Antibody recognition of a helix-turn-helix protein

A leucine on a helix rich in charged residues marked the site where both chains of an antibody Fv met their target, a helix-turn-helix protein from Microbacteriaceae.

Target sequence: MVLVRQEIGDVLRDFRLQKGRTLRQVAGDASVALGYLSEVERGQKEASSEILAAVADALGTPLSIIMSEVSGRLAVMEGIDRVTGDSVPDTVPADLVAGFDAGLVRR

Starting antibody: VH: QVQLQESGPGLVQPSQSLSITCTVSGFSRAGYEIHWVRQSPGKGLEWLGVIFSSILKSYNAAFISRLSISKDNSKSQVFFKMNSLQTNDTAIYFCVRMARRYTDFDYWGQGTLVTVSA VL: DVLMTQTPLSLPVSLGDQASISCRSSQTLLEDDDGDPLEWYLQKPGQSPKLLIYKASNRASGVPDRFSGSGSGTDFTLKISRVEAADLGVYYCFQNVQVPFTFGGGTKLEIK

The predicted pose of the binder on its target:
Amino acid sequence: MVLVRQEIGDVLRDFRLQKGRTLRQVAGDASVALGYLSEVERGQKEASSEILAAVADALGTPLSIIMSEVSGRLAVMEGIDRVTGDSVPDTVPADLVAGFDAGLVRR
Amino acid sequence: QVQLQESGPGLVQPSQSLSITCTVSGFSRAGYEIHWVRQSPGKGLEWLGVIFSSILKSYNAAFISRLSISKDNSKSQVFFKMNSLQTNDTAIYFCVRMARRYTDFDYWGQGTLVTVSA
Amino acid sequence: DVLMTQTPLSLPVSLGDQASISCRSSQTLLEDDDGDPLEWYLQKPGQSPKLLIYKASNRASGVPDRFSGSGSGTDFTLKISRVEAADLGVYYCFQNVQVPFTFGGGTKLEIK
């Protein structure tokens, strides 16, 4: 069974680790309780839109990039492969054709 | 039946590059990730890094200038490359599976010995 | 980086003895009341490390109850109540609170 909160939690953790941040640092910057953020990362709680936005800001990462990573994880788990960019109509937004490079997510 | 196996060159000369392939099988890769760890007589166990996606990676800062991790999901492989090897890079290199929600290293490859010798 | 300091480096014992291994972190590992993200691994000769303890005090599946972990914050202890031959090897503590994840220097448990 696919649980969206688990995939969101995993992606938030991935961005946090890429930034070299602790749960405590991100929770502090986002003004959320440490235990709550820990449960969100582990997929044990659904984060509200406000909390997701606050955590994205604390990570210095646009929420849209976070949700794009979540979408990619869901697609793999659901067995849905996107057609590659060479077979996708030109009307598809550019952010669906190629992944973001490391330049969008600073080390 | 979870298996992780490293394949590497064995012997490398100083200043050359190291490439190791980790081949994984026996598990769905959803919910898991592959990390790299090495073990040397001088420094024990050292975490080196992980790749989460094409844009999401985390490297140990001590190695960031010479380390590159990538993967090919269609072949169930993760690739480790490290440039500018010196003799103190002689170590056993492991690929290791982390269970994402438990954040522990639950399966380790057998390791591949890399000797850097002039 | 979080430095993990293990003592002793070598711990000679007789079979049946109790053994105690210390791990100290340079920064607090405290995150929540579910336990600190401190782990213990055992590496037997010629093998890869295996997880013994997670969240400071929880035994991994299949680990005998003679192994116990304790501590919080910066000071952690692994105890082995009746050392068996299968327990010999090198023990490592490990933190996963902050990248780079770091291991202790290891403690070799060996026969006197």

All structures and effects on binding were computed from predicted interfaces, and none was measured. H: and L: denote the heavy and light chains, each numbered sequentially, and unprefixed residues belong to the target. Each variant was compared with its parent, the best design so far.

The first variant combined L:Asp34Ala, at a residue grazing Arg42, with L:Phe101Thr, at a ring resting on that leucine, Leu17. The predicted consequence was weaker binding. The threonine made no lasting contact and the antibody shifted, suggesting that a small polar side chain could not replace the ring.

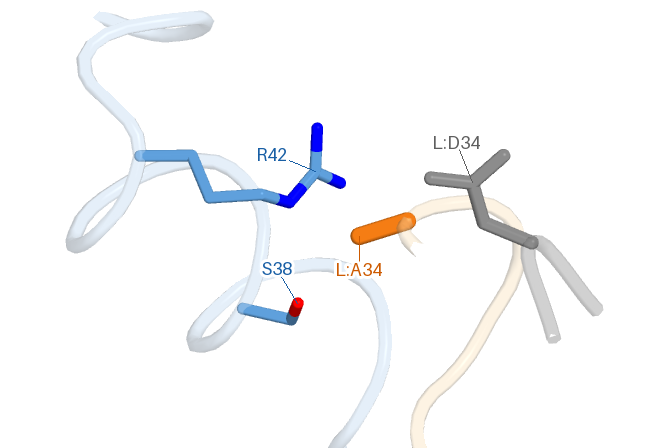
L:Asp34Ala near Ser38 and Arg42, with the old side chain gray, the new one orange and target residues blue. These views use one predicted model apiece and draw its polar contacts as dashes; the text goes by what most predictions agree on, which may be fewer bonds.

H:Glu33Asp shortened a salt-bridge partner of Arg13, while H:Ile55Val trimmed a side chain lying against Glu69. With both adopted, the target was expected to be held more weakly. The bridge survived, but the valine scarcely reached Glu69, and neighbouring hydrogen bonds to Glu69 and Gln18 disappeared. The shifted pose may have mattered more than either side chain.

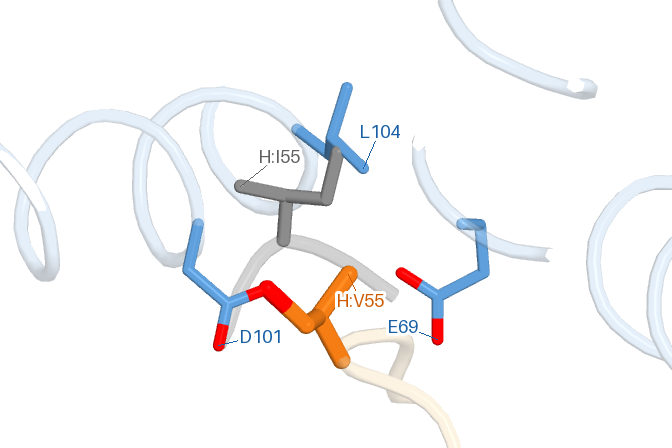
H:Ile55Val near Glu69, Asp101 and Leu104, with the parent laid onto the new pose.

Next came H:Ser53Val, L:Asp34Glu and L:Gln98Met, at residues that respectively hydrogen-bonded to Glu69, brushed Arg42 and lay against Thr22. Bearing these, the antibody was predicted to bind more strongly, and it became the parent. The valine met Arg73, the methionine stayed on Thr22, and the longer glutamate formed a salt bridge with Arg42. The backbone of H:Ile55 and H:Leu56 also gained hydrogen bonds to Glu69. These additions plausibly helped, though no mutation could be credited alone.

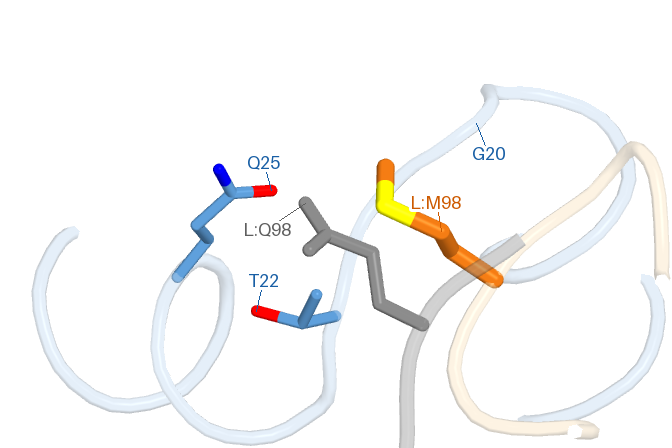
L:Gln98Met beside Gly20, Thr22 and Gln25.

H:Leu56Ile altered a residue nestled among Asp14, Phe15 and Gln18. It came with H:Met98Lys, at the fringe of Arg13, and L:Glu31Asp, at an acid engaging Arg16, Leu23 and Arg24. Introduced together, they impaired modelled binding. The isoleucine kept its packing, but the aspartate lost the polar contacts and the lysine put positive charge beside Arg13. Lost reach and repulsion were both likely costs.

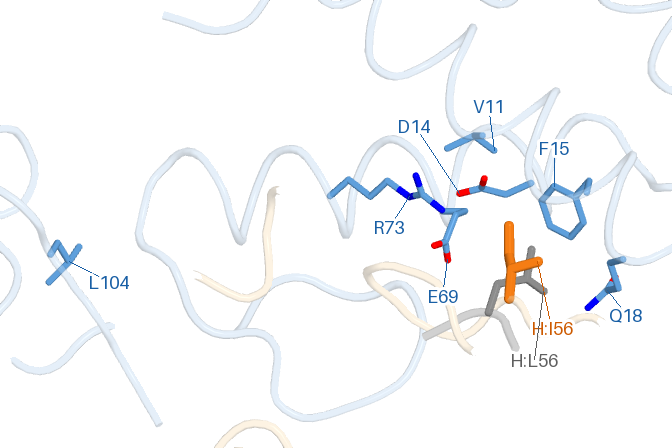
H:Leu56Ile among Asp14, Phe15, Gln18 and Glu69.

H:Ala30Phe enlarged a residue that hardly reached Met77, and H:Tyr102His changed one without a stable contact. Their computed effect was to improve binding, and both were carried forward. The phenylalanine settled against Met77 while the histidine remained unengaged, making aromatic packing on methionine the likelier explanation.

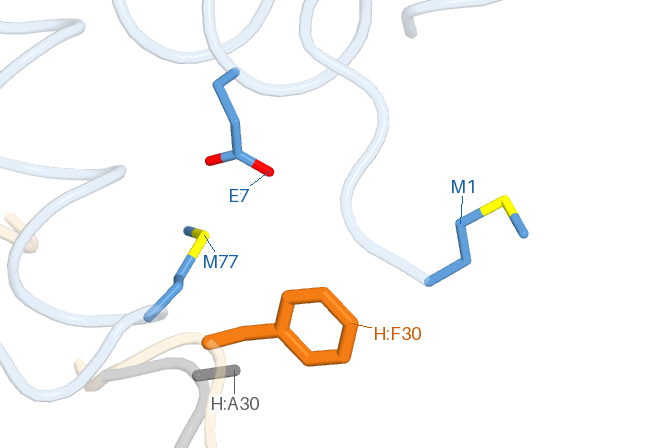
H:Ala30Phe with Met1, Glu7 and Met77.

H:Glu33Asp returned alongside L:Phe101Tyr, changing the partners of Arg13 and Leu17. The predicted result was far weaker binding. The salt bridge broke, the tyrosine only skimmed Leu17, and the backbone bonds to Glu69 vanished as the pose moved. The added hydroxyl may have fitted poorly beside the leucine, although its effect was not isolated.

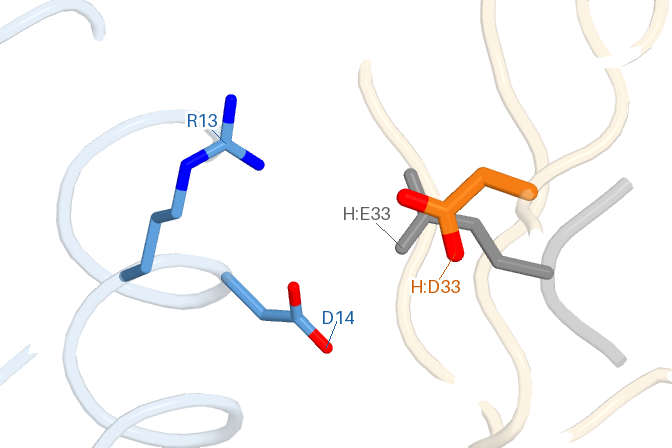
H:Glu33Asp beside Arg13 and Asp14.

H:Phe52Tyr modified a ring covering Asp14 and Leu17. With it came H:Lys57His, where the backbone bonded to Gln18, and L:Leu30Glu, at the edge of Arg24. With these in place, a looser hold was expected. The histidine gained a hydrogen bond to Asp90 and the glutamate's backbone one to Arg24, but the tyrosine left Leu17 and the backbone bonds to Glu69 were lost. The gains apparently did not compensate.

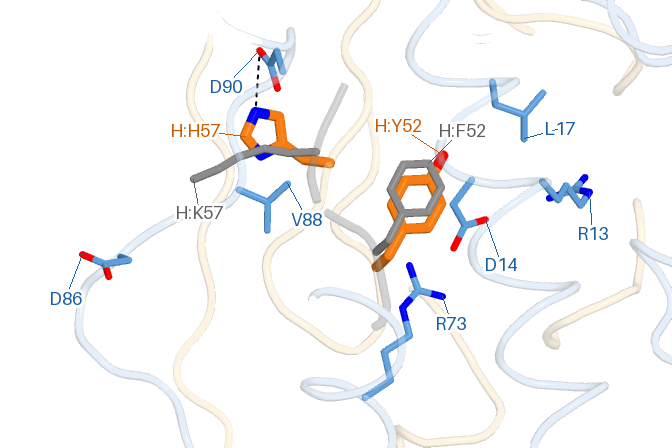
H:Phe52Tyr and H:Lys57His with Asp14, Leu17 and Asp90.

L:Val99Thr changed a single residue packed against Leu17. Carrying it, the antibody bound more strongly in the prediction, and it became the parent. Threonine, nearly the shape of valine, preserved the packing and added a hydrogen bond to the Leu17 backbone, the probable source of the gain.

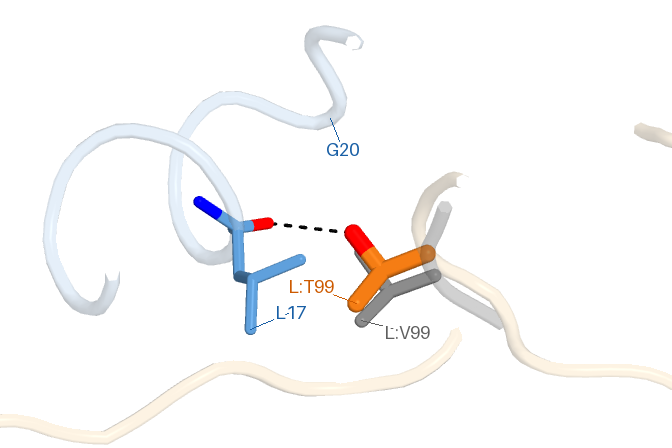
L:Val99Thr beside Leu17 and Gly20.

H:Arg29Asn, H:Leu56Glu and L:Asp32Arg replaced an arginine grazing Val76, the leucine among Asp14, Phe15, Gln18 and Glu69, and an aspartate bonded to Ser38. Their introduction severely impaired predicted binding. No reliable pose emerged, so new contacts could not be read. An acid placed between Asp14 and Glu69 would plausibly be repelled, as would an arginine near Arg42.

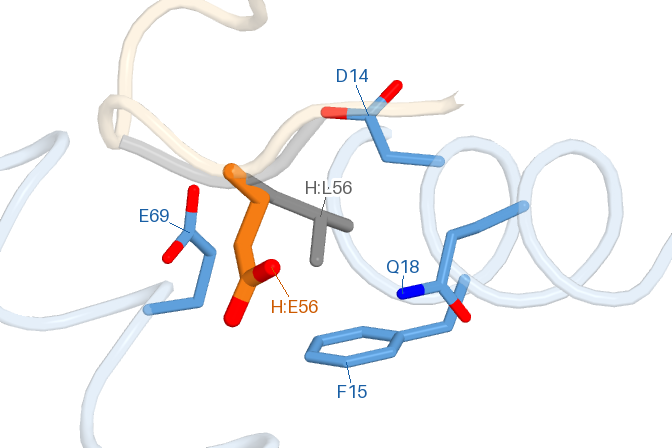
H:Leu56Glu laid onto the parent's pose, among Asp14, Phe15, Gln18 and Glu69.

H:Leu56Thr changed the same leucine, H:Arg100Met removed a salt-bridge partner of Glu7 and Asp10, and H:Thr103Asp altered a marginal neighbour of Arg13. Relative to the parent, computed binding fell sharply. The threonine packed only against Gln18, and the methionine hardly met Asp10. A new bridge from the aspartate to Arg13 seemingly could not repay those losses.

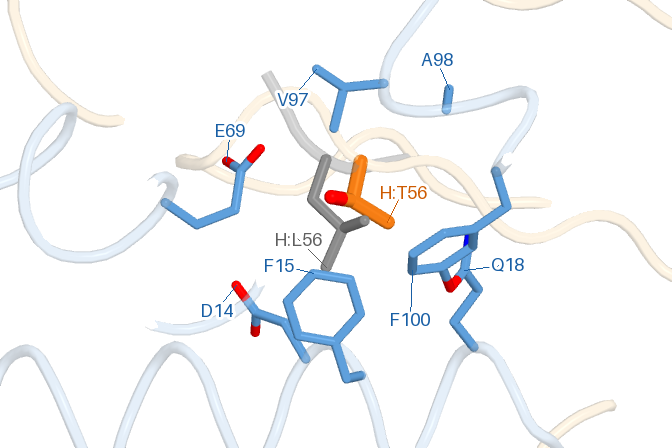
H:Leu56Thr with Asp14, Phe15, Gln18 and Glu69.

L:Gly35His added a side chain where there had been no steady contact. Predicted binding held about level, and the parent was retained. The histidine also found no partner, and contact changes elsewhere in the loop apparently mattered little overall.

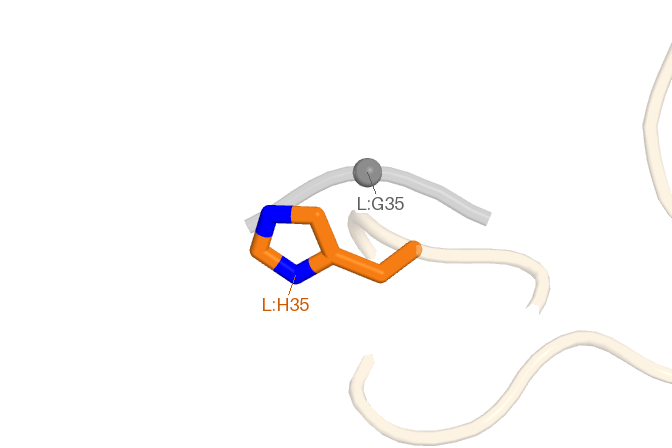
L:Gly35His, with no target residue close enough to be drawn.

H:Ile55Val was then tried alone, at a residue now bonded to Glu69 through its backbone. Were it adopted, the target was expected to be held about equally tightly, so the parent stood. The bond persisted, presumably because it did not depend on the missing methyl group.

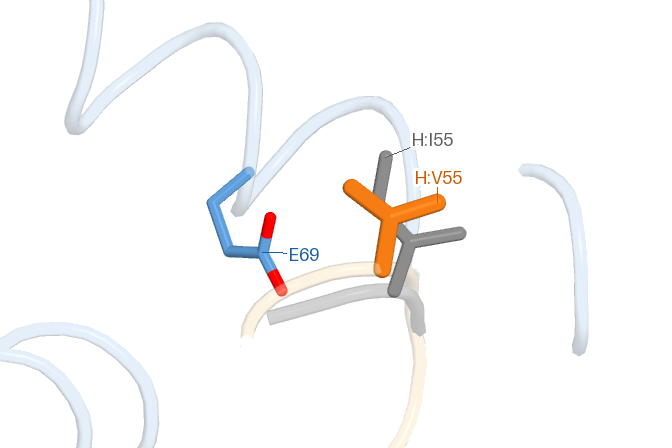
H:Ile55Val beside Glu69, with the parent laid onto the new pose.

L:Glu31Arg reversed a charge beside Leu23 and Arg24, while L:Thr99Ile removed the hydroxyl bonded to Leu17. Bearing both, the antibody was predicted to bind far less strongly. The arginine lost steady contact, the isoleucine kept only the packing, and L:Asp32 let go of Ser38. Repulsion from target arginines probably compounded the lost hydrogen bond.

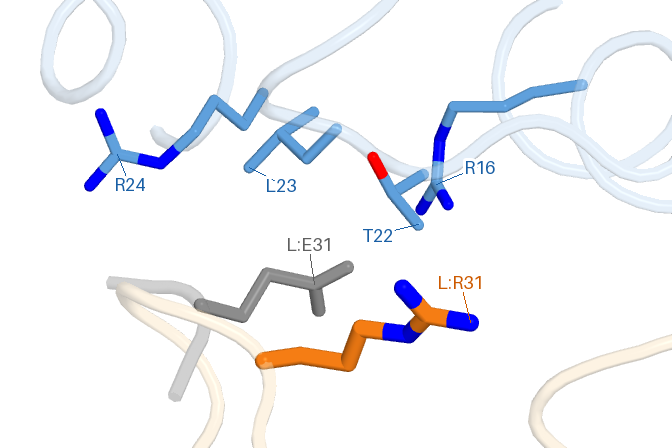
L:Glu31Arg near Arg16, Thr22, Leu23 and Arg24.

H:Gly31Arg replaced a glycine that lightly touched Val76. Introduced alone, it impaired modelled binding. The arginine merely brushed Met77, while H:Phe30 moved from Met77 to Val76 and H:Ser54 left Gly72 and Arg73. The added bulk seemed to unsettle its neighbours.

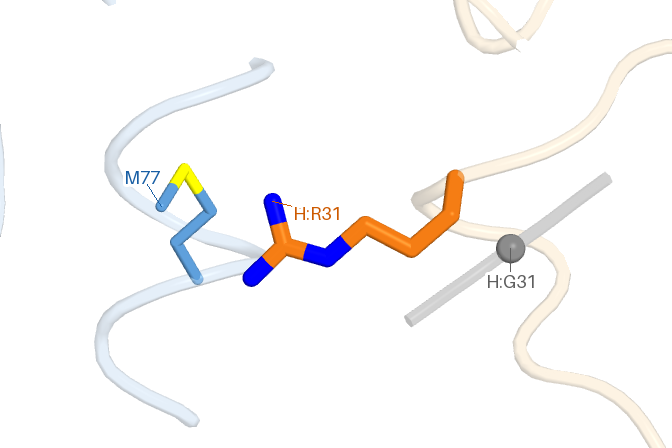
H:Gly31Arg near Met77, with the parent laid onto the new pose.

H:Leu56Gln and H:Arg100His revisited the leucine beside Phe15 and the arginine bridging Glu7 and Asp10, joined by L:Asp33Glu at an unengaged position. Their computed effect was to reduce binding greatly. The glutamine touched Phe15 and bonded to Gln18 but lost Asp14 and Glu69, the histidine formed no salt bridge, and the glutamate hardly met the target. Again, lost packing and charge pairing were the likely causes.

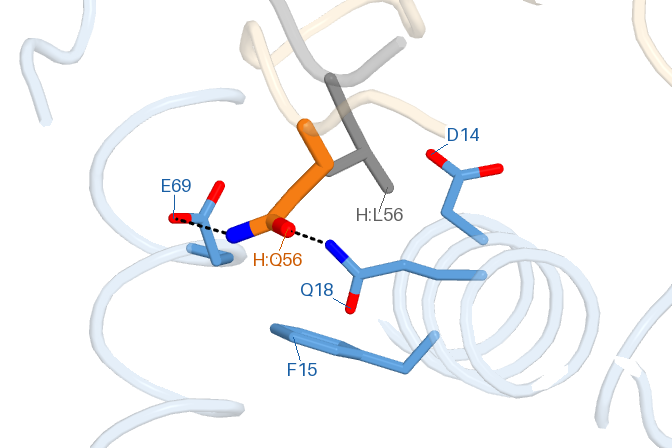
H:Leu56Gln among Asp14, Phe15, Gln18 and Glu69.

H:Glu33Asp, H:Ser58Ala and L:Met98Gln changed the respective partners of Arg13, Gln18 and Thr22. Predicted binding was essentially unchanged, and the parent was kept. Alanine and glutamine maintained the packing, while the aspartate lost its bridge. That bridge thus appeared dispensable, which pointed to L:Phe101Tyr in the earlier large loss.

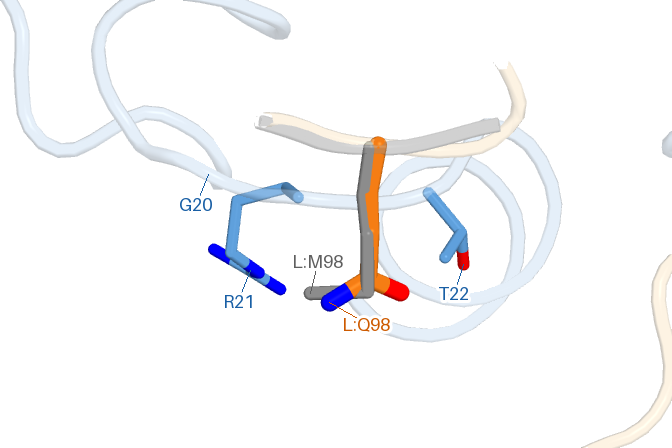
L:Met98Gln beside Gly20, Arg21 and Thr22.

H:Gly31Arg and L:Gly35His were combined, replacing one glycine near Val76 and another without a partner. With both adopted, the target was expected to be held more weakly. The arginine only grazed Glu7, the histidine stayed free, and H:Arg100 lost its bridge to Glu7 as the pose shifted. Given the single mutations, the new arginine was probably responsible.

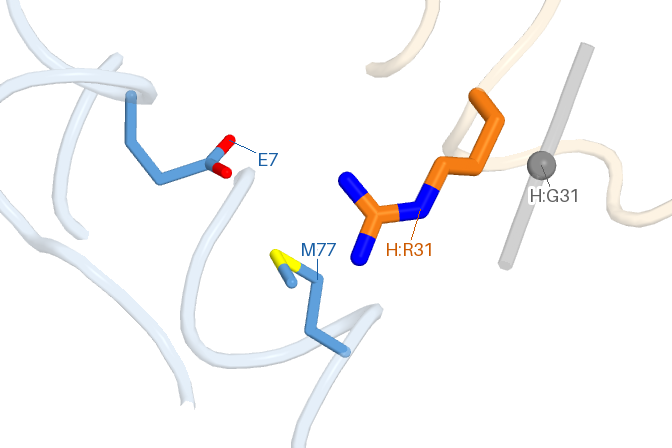
H:Gly31Arg near Glu7 and Met77, with the parent laid onto the new pose.

The best design carried H:Ala30Phe, H:Ser53Val, H:Tyr102His, L:Asp34Glu, L:Gln98Met and L:Val99Thr. It was predicted to bind far better than the starting antibody, with a confidently modelled interface.

Final antibody: VH: QVQLQESGPGLVQPSQSLSITCTVSGFSRFGYEIHWVRQSPGKGLEWLGVIFVSILKSYNAAFISRLSISKDNSKSQVFFKMNSLQTNDTAIYFCVRMARRHTDFDYWGQGTLVTVSA VL: DVLMTQTPLSLPVSLGDQASISCRSSQTLLEDDEGDPLEWYLQKPGQSPKLLIYKASNRASGVPDRFSGSGSGTDFTLKISRVEAADLGVYYCFQNVMTPFTFGGGTKLEIK

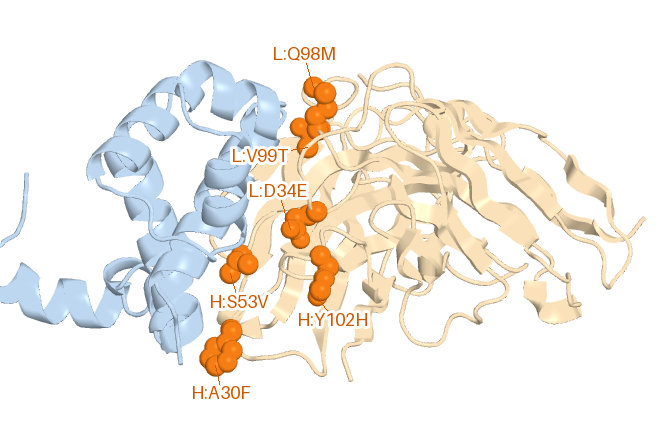
The final complex, with the target pale blue, the antibody pale orange and side chains differing from the start as orange spheres.

The predictions favoured a binder that surrounded Leu17 with phenylalanines at H:52 and L:101 and a threonine at L:99 to bond its backbone. They favoured leucine at H:56 against Asp14, Phe15 and Gln18, backbone bonds from that loop to Glu69, and an aromatic ring at H:30 on Met77. The preferred charges complemented the target, with arginine at H:100 facing Glu7 and Asp10, and glutamates at L:31 and L:34 facing Arg24 and Arg42. Conservative changes at H:55, H:58 and L:98 could be tolerated, whereas arginine at H:31 was disfavoured. Also best avoided, on the evidence of combined mutations, were tyrosines against Leu17, polar residues at H:56, loss of the charge at H:100, and arginines in the acidic light-chain loop.